A phenylalanine near the C-terminus of Protein Smg, from Escherichia fergusonii, presents its ring at one end of a largely helical binding site, where a nonpolar surface is bordered by acidic side chains. The binder designed against it is a 67-residue minibinder with three helices.

Target sequence: MFDVLMYLFETYIHTEAELRVDQDKLEQDLTDAGFDREDIYNALLWLEKLADYQEGLAEPMQLASDPLSMRIYTPEECERLDASCRGFLLFLEQIQVLNLETREMVIERVLALDTAEFDLEDLKWVILMVLFNIPGCENAYQQMEELLFEVNEGMLH

Starting binder: SLEEVRRLLEEFREAGVEERSPLSAYIASMLVRKFIRKASEEDKEEAERIARELRRLYREALRAEAQ

Structure prediction before any mutation:
Amino acid sequence: MFDVLMYLFETYIHTEAELRVDQDKLEQDLTDAGFDREDIYNALLWLEKLADYQEGLAEPMQLASDPLSMRIYTPEECERLDASCRGFLLFLEQIQVLNLETREMVIERVLALDTAEFDLEDLKWVILMVLFNIPGCENAYQQMEELLFEVNEGMLH
Amino acid sequence: SLEEVRRLLEEFREAGVEERSPLSAYIASMLVRKFIRKASEEDKEEAERIARELRRLYREALRAEAQ
């Protein structure tokens, strides 16, 4: 499913595309890329959760922010999110690209992925997808996109 | 443009839910949201409404396929 999500985002969001959807061409393009119906269906289910966030129907975040503490990760979360990923999430929160609510959405969406391997580059795509789909995150999405495609060495230390 | 966004929604409405795949409806909503990021403040409100309607059509189509 994750490969389908990346393909769709790169193809339709990251590149310039017309405001048109040709259903037959879209289905052919996914078939030519090697995706089957199961992968596509699972990707749509994963994306349905983001639609809930967009409509303000997402489950309430129950985390109290403590400005003097770091987020503590479970063993399951640490298995998927390595030290580089966890450090990147902290950095994005420090520069206010992520807040408490969007950080938790990102982590939850990462845990829902079916991929066997997950690295920092994969995390960056998940963050873009989450920020893109949440109303009011337009500035954060723009900042994240600039970080990914106009990287300056002075931004992470 | 906003006119192209309106036309995109009308194409989905005219085709009917069973004739549009949930994937196509989702991609349409993504394209509208991409337009929203570059739109003027006046255009954003209508474009966001259109994006929400496309998402609603997507969710309806997804439920229909699950049956």

All structures here are computed, and every effect comes from comparing predicted interfaces rather than from measurement. At the outset, the binder's second helix runs from target Leu26 and Leu44 to that phenylalanine, Phe132, while its third follows the target from Tyr41 to Glu55. Each trial modifies the reference, meaning the best design so far, and replacements always refer to the binder.

Trial 1 combines F12L, M30I and K34V. Binder Phe12 grazes target Val21, Met30 rests against target Phe9, Ile13 and Phe132, and Lys34 hydrogen-bonds to the target backbone at Ile13 and Thr15. The replacements are predicted to render the binder less potent at binding the target. No reliable pose emerges, so contacts cannot explain the loss, although two new β-branched residues may strain the second helix.

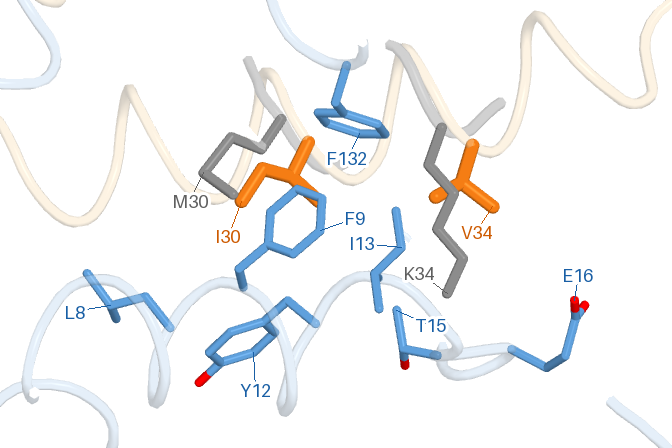
K34V and M30I near target Phe9, Ile13, Thr15 and Phe132, with old side chains in gray, new ones in orange and target residues in blue. Here and below, any dashes link polar atoms that lie close in one sampled model; the discussion ignores those that don't recur across predictions.

Trial 2 makes S1Y at the binder's N-terminus, where serine only brushes target Leu19. Carrying it, the design is expected to be a slightly weaker binder than the reference. Its placement is too uncertain to suggest a cause, and the starting design stays.

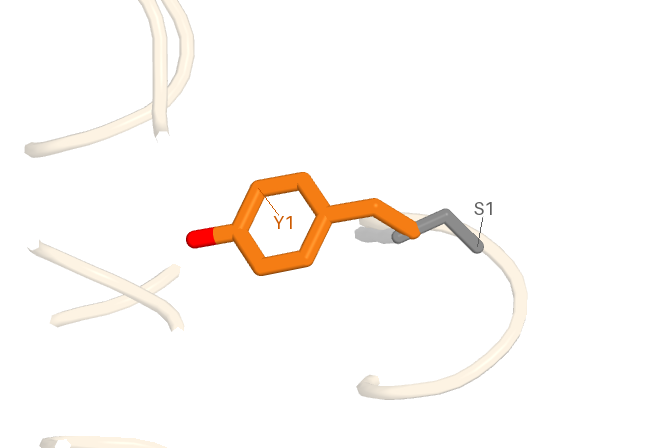
S1Y, with no target residue near enough to be drawn.

Trial 3 introduces R33N in the second helix, where arginine lies against target Gln54 and Phe132. Versus the reference, the variant is predicted to be an equally good binder, and it is not retained. Asparagine keeps only the Phe132 contact, suggesting that arginine's reach and charge are dispensable here.

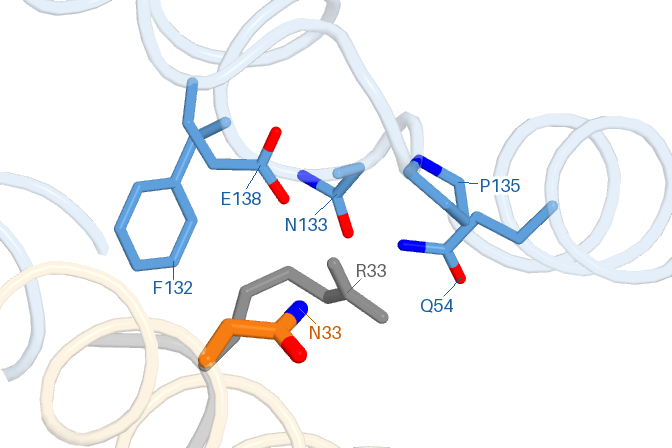
R33N beside target Gln54, Phe132 and Asn133.

Trial 4 joins I27V, R37M and Y58F. Binder Ile27 touches target Leu8 and Tyr12. Binder Arg37 hydrogen-bonds to the backbone of target Phe132, as Tyr58 in the third helix does to target Leu44 and Glu48. With these replacements, the binder ends up binding better in the prediction and becomes the reference. Val27 meets target Tyr12 and Leu26, Met37 lies against target Phe132, Glu138 and Tyr141, and Phe58 keeps tyrosine's neighbors without the hydrogen bonds. Nonpolar packing may serve these positions better than polar groups that must shed water, but no replacement can be credited alone.

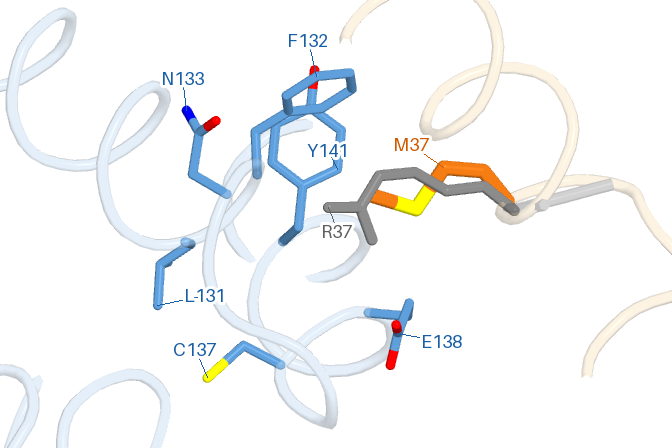
R37M among target Phe132, Glu138 and Tyr141.

Trial 5 pairs E19L with V27F. Binder Glu19, in a loop, skims target Gln23, while Val27 sits against target Tyr12 and Leu26. In comparison to the reference, the variant shows a computed loss of affinity. Leu19 of the binder settles on Gln23 and Phe27 adds target Val21, but binder Ser21 loses its hold on Gln23. The ring may be too bulky, displacing the nearby loop, though the loop replacement could also be responsible.

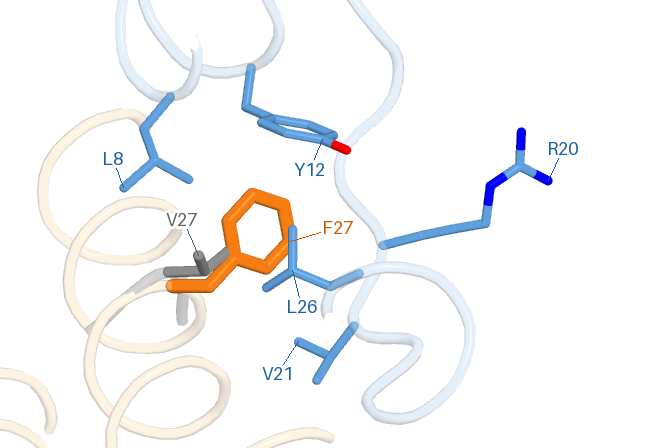
V27F near target Tyr12, Val21 and Leu26.

Trial 6 makes S21L in the same loop, where serine contacts target Gln23 and forms a backbone hydrogen bond with it. The modeled complex suggests that binding does not change, so serine stays. Leucine preserves the bond and also reaches target Glu27, consistent with an interaction that depends little on the side chain.

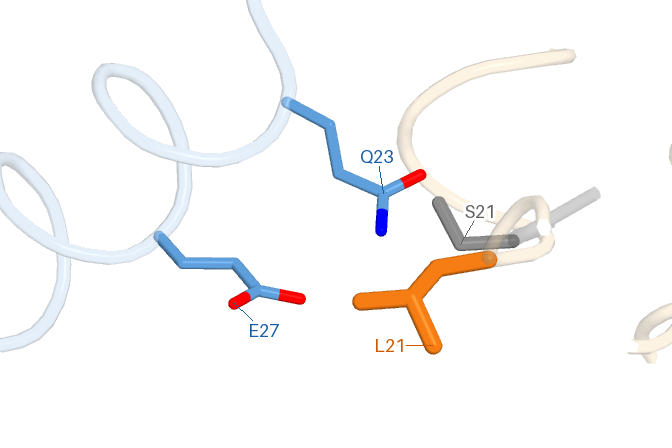
S21L beside target Gln23 and Glu27.

Trial 7 places L23Y, Y26F and M30F along the second helix. Binder Leu23 nestles among target Leu8, Leu26, Leu30 and Leu44, Tyr26 touches target Leu47 and hydrogen-bonds to Asn133, and Met30 contacts target Phe9, Ile13 and Phe132. Together they render the binder less potent in the prediction. Tyr23 gives up target Leu8 and Leu30 for Ile40, Phe26 loses the hydrogen bond, and Phe30 adds target Tyr12. A poorer fit among the leucines and the missing hydroxyl are both plausible causes.

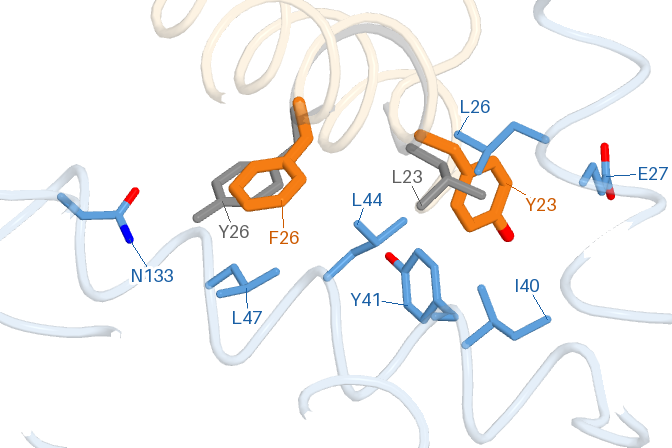
L23Y and Y26F near target Leu26, Ile40, Leu44, Leu47 and Asn133.

Trial 8 couples L8I with R59K. Binder Leu8, in the first helix, lightly touches target Leu19, Arg20 and Val21, while Arg59, in the third, forms salt bridges with target Glu48, Asp52 and Glu55. Carrying both, the binder is predicted to be no different from the reference, which stands. Ile8 leans on Leu19, and Lys59 keeps the bridges to Asp52 and Glu55, so either positive side chain seems to suit this acidic patch.

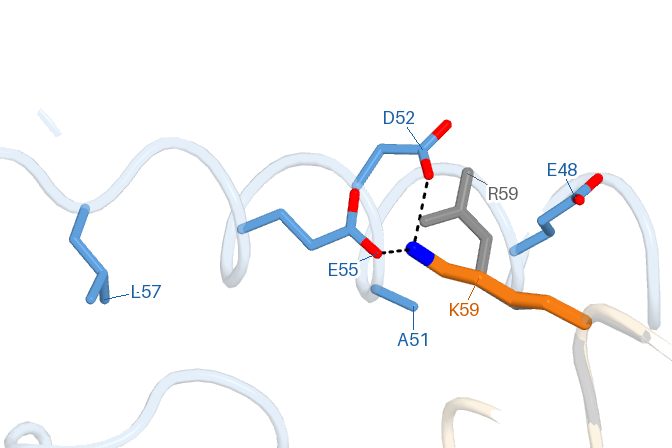
R59K facing target Glu48, Ala51, Asp52 and Glu55.

Trial 9 comprises M30L, L31I and M37R. Binder Met30 and Met37 both contact target Phe132, the former also reaching Phe9 and Ile13, and Leu31 touches target Tyr12 and Leu19. Versus the reference, this variant is expected to be the weaker binder. The new Leu30 loses Phe9 and Ile31 loses Tyr12, while Arg37 retains methionine's neighbors. Thinner packing on the target's aromatic rings may be to blame, as may the return of charge at position 37.

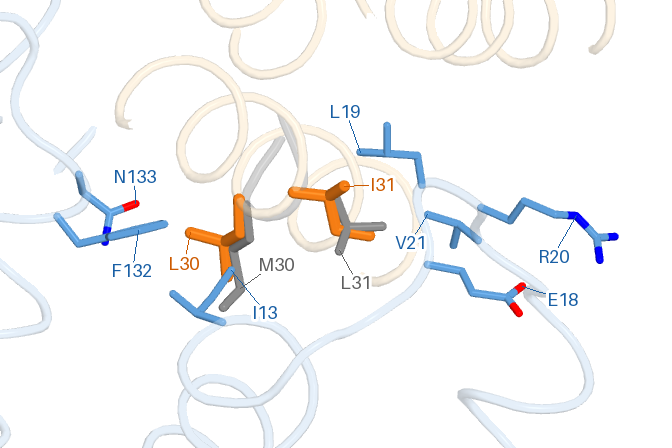
L31I and M30L near target Ile13, Leu19 and Phe132.

Trial 10 groups E19S, S24A and L31I. Binder Ser24 touches target Gln23, as Glu19 faintly does, and Leu31 spans target Tyr12 and Leu19. As for this set, the modeled binder ends up binding about as well as before, and nothing is carried forward. Ser19 and Ala24 stay by Gln23, and Ile31 this time keeps both partners. That tolerance hints that the previous loss owed more to M30L or M37R.

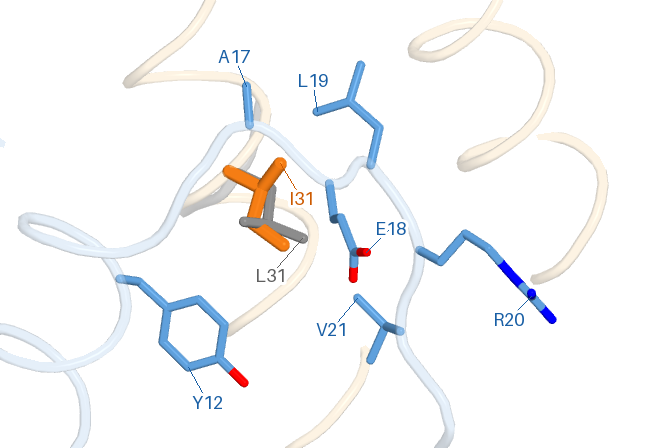
L31I beside target Tyr12 and Leu19.

Trial 11 tests L31E with R59K, altering the leucine on target Tyr12 and Leu19 and the arginine at the acidic patch. In comparison to the reference, the variant shows no change in predicted affinity and is set aside. Glu31 turns to target Glu18 and hydrogen-bonds to its backbone, while Lys59 again bridges target Asp52 and Glu55. Position 31 probably lies near enough to solvent to accept a charge.

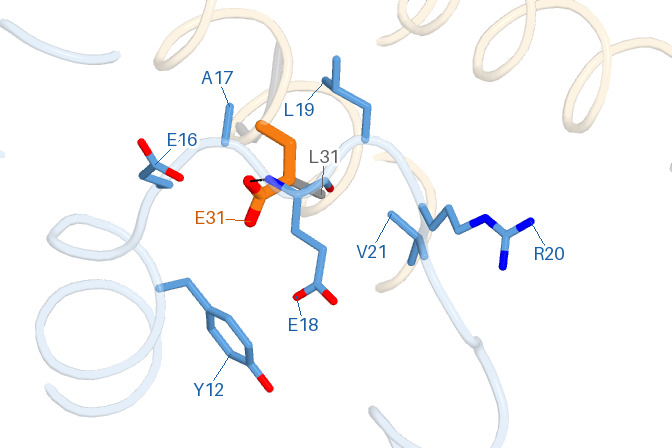
L31E near target Tyr12, Glu18 and Leu19.

Trial 12 brings together E4A and R55N. Binder Glu4, in the first helix, touches target Leu19, and Arg55, in the third, lies along target Ala51 and Gln54, hydrogen-bonding to the latter. The modeled complex suggests that the pair tightens binding, and both enter the reference. Ala4 still touches Leu19, Asn55 keeps just the hydrogen bond, and binder Ser24 gains one to target Gln23. Trimming long, charged side chains may ease the fit, but the contacts offer no clear explanation.

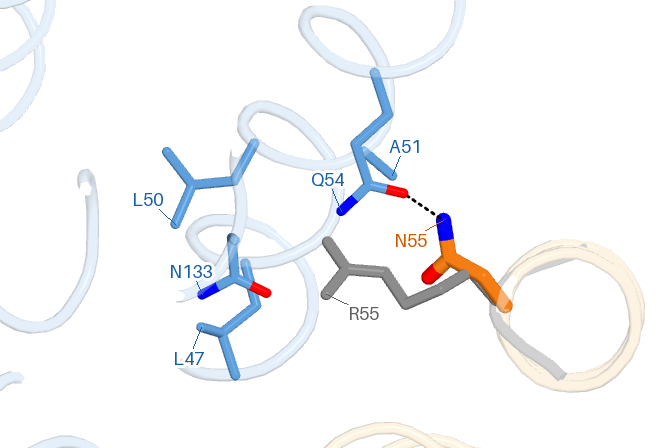
R55N beside target Ala51, Gln54 and Asn133.

Trial 13 applies L8I, S24A and K34A. Binder Leu8 now rests on target Leu19 and Arg20, Ser24 hydrogen-bonds to target Gln23, and Lys34 to the backbone of target Ile13 and Thr15. The replacements render the binder neither more nor less potent in the prediction and are not kept. Ile8 holds the same partners, while both alanines forfeit the hydrogen bonds, which therefore seem to add little net stability.

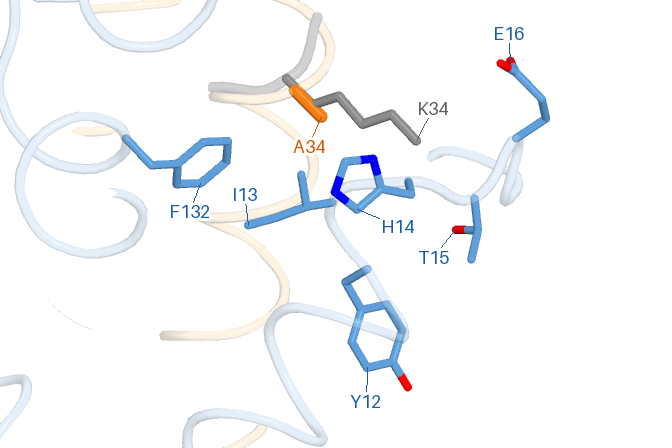
K34A near target Tyr12, Ile13, Thr15 and Phe132.

Trial 14 makes S29F at a second-helix serine with no persistent target contact. Carrying it, the design is predicted to be a stronger binder than the reference and takes its place. Phe29 only grazes target Asn133, but binder Arg33, one turn along, gains a hydrogen bond to the backbone of target Ile134 and a contact with Glu138. The benefit belongs to this one replacement and may be indirect, with the ring helping to position the arginine.

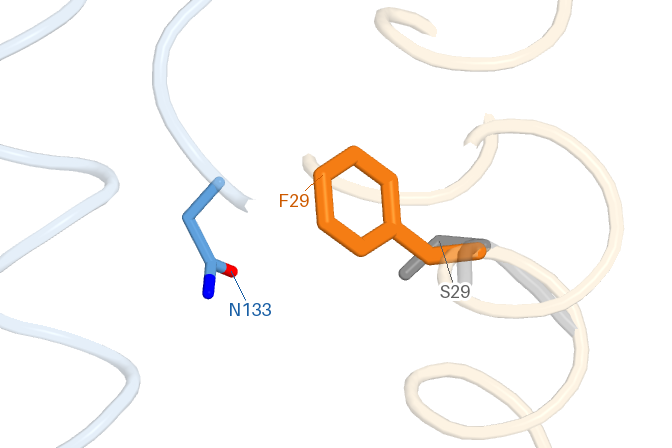
S29F beside target Asn133.

Trial 15 combines A15I, in the first helix, with V17P, in the following loop; neither original residue engages the target steadily. Versus the reference, the variant is computed to be an equally good binder and is not adopted. Ile15 just reaches target Gln23 and Pro17 makes no lasting contact, so both positions appear peripheral.

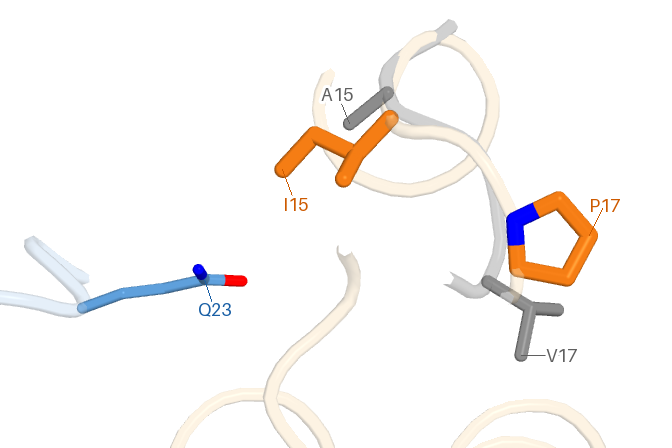
A15I and V17P with target Gln23.

The best design overall is that of trial 14, carrying E4A, I27V, S29F, R37M, R55N and Y58F. It is predicted to bind far better than the starting design, although confidence in its modeled interface is only moderate.

Final binder: SLEAVRRLLEEFREAGVEERSPLSAYVAFMLVRKFIMKASEEDKEEAERIARELNRLFREALRAEAQ

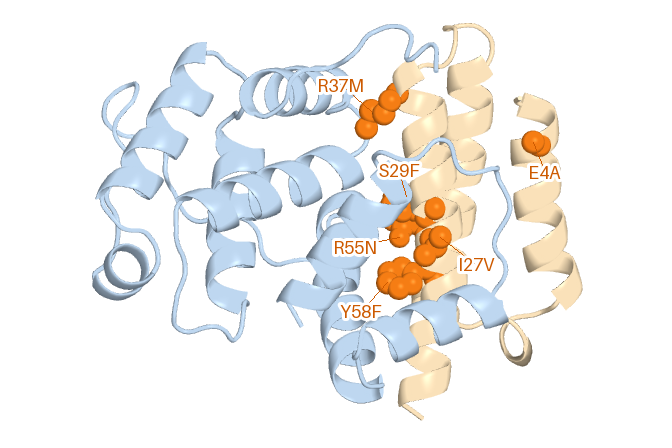
The whole final complex, with the target in pale blue, the binder in pale orange and side chains that differ from the start as orange spheres.

Against Smg, the predictions favor a second helix that presents moderately sized nonpolar side chains: Leu23 in the target's leucine cluster, Val27 against target Tyr12, and flexible Met30 and Met37 around target Phe132. Binder Tyr26 adds a hydrogen bond to target Asn133, and phenylalanine at the edge, at position 29, gives the only gain traced to a single replacement. On the third helix, Phe58 and Leu62 cover target Leu44, a short polar residue serves at 55, and arginine or lysine at 59 answers the target's acidic patch. Binder positions 21, 24, 31, 33 and 34 tolerate the changes seen in neutral trials, even where hydrogen bonds are lost. The predictions argue against aromatic rings at 23 or 27, removing the hydroxyl at 26, replacing Met30 and restoring arginine at 37, though each of these was tested only alongside other replacements.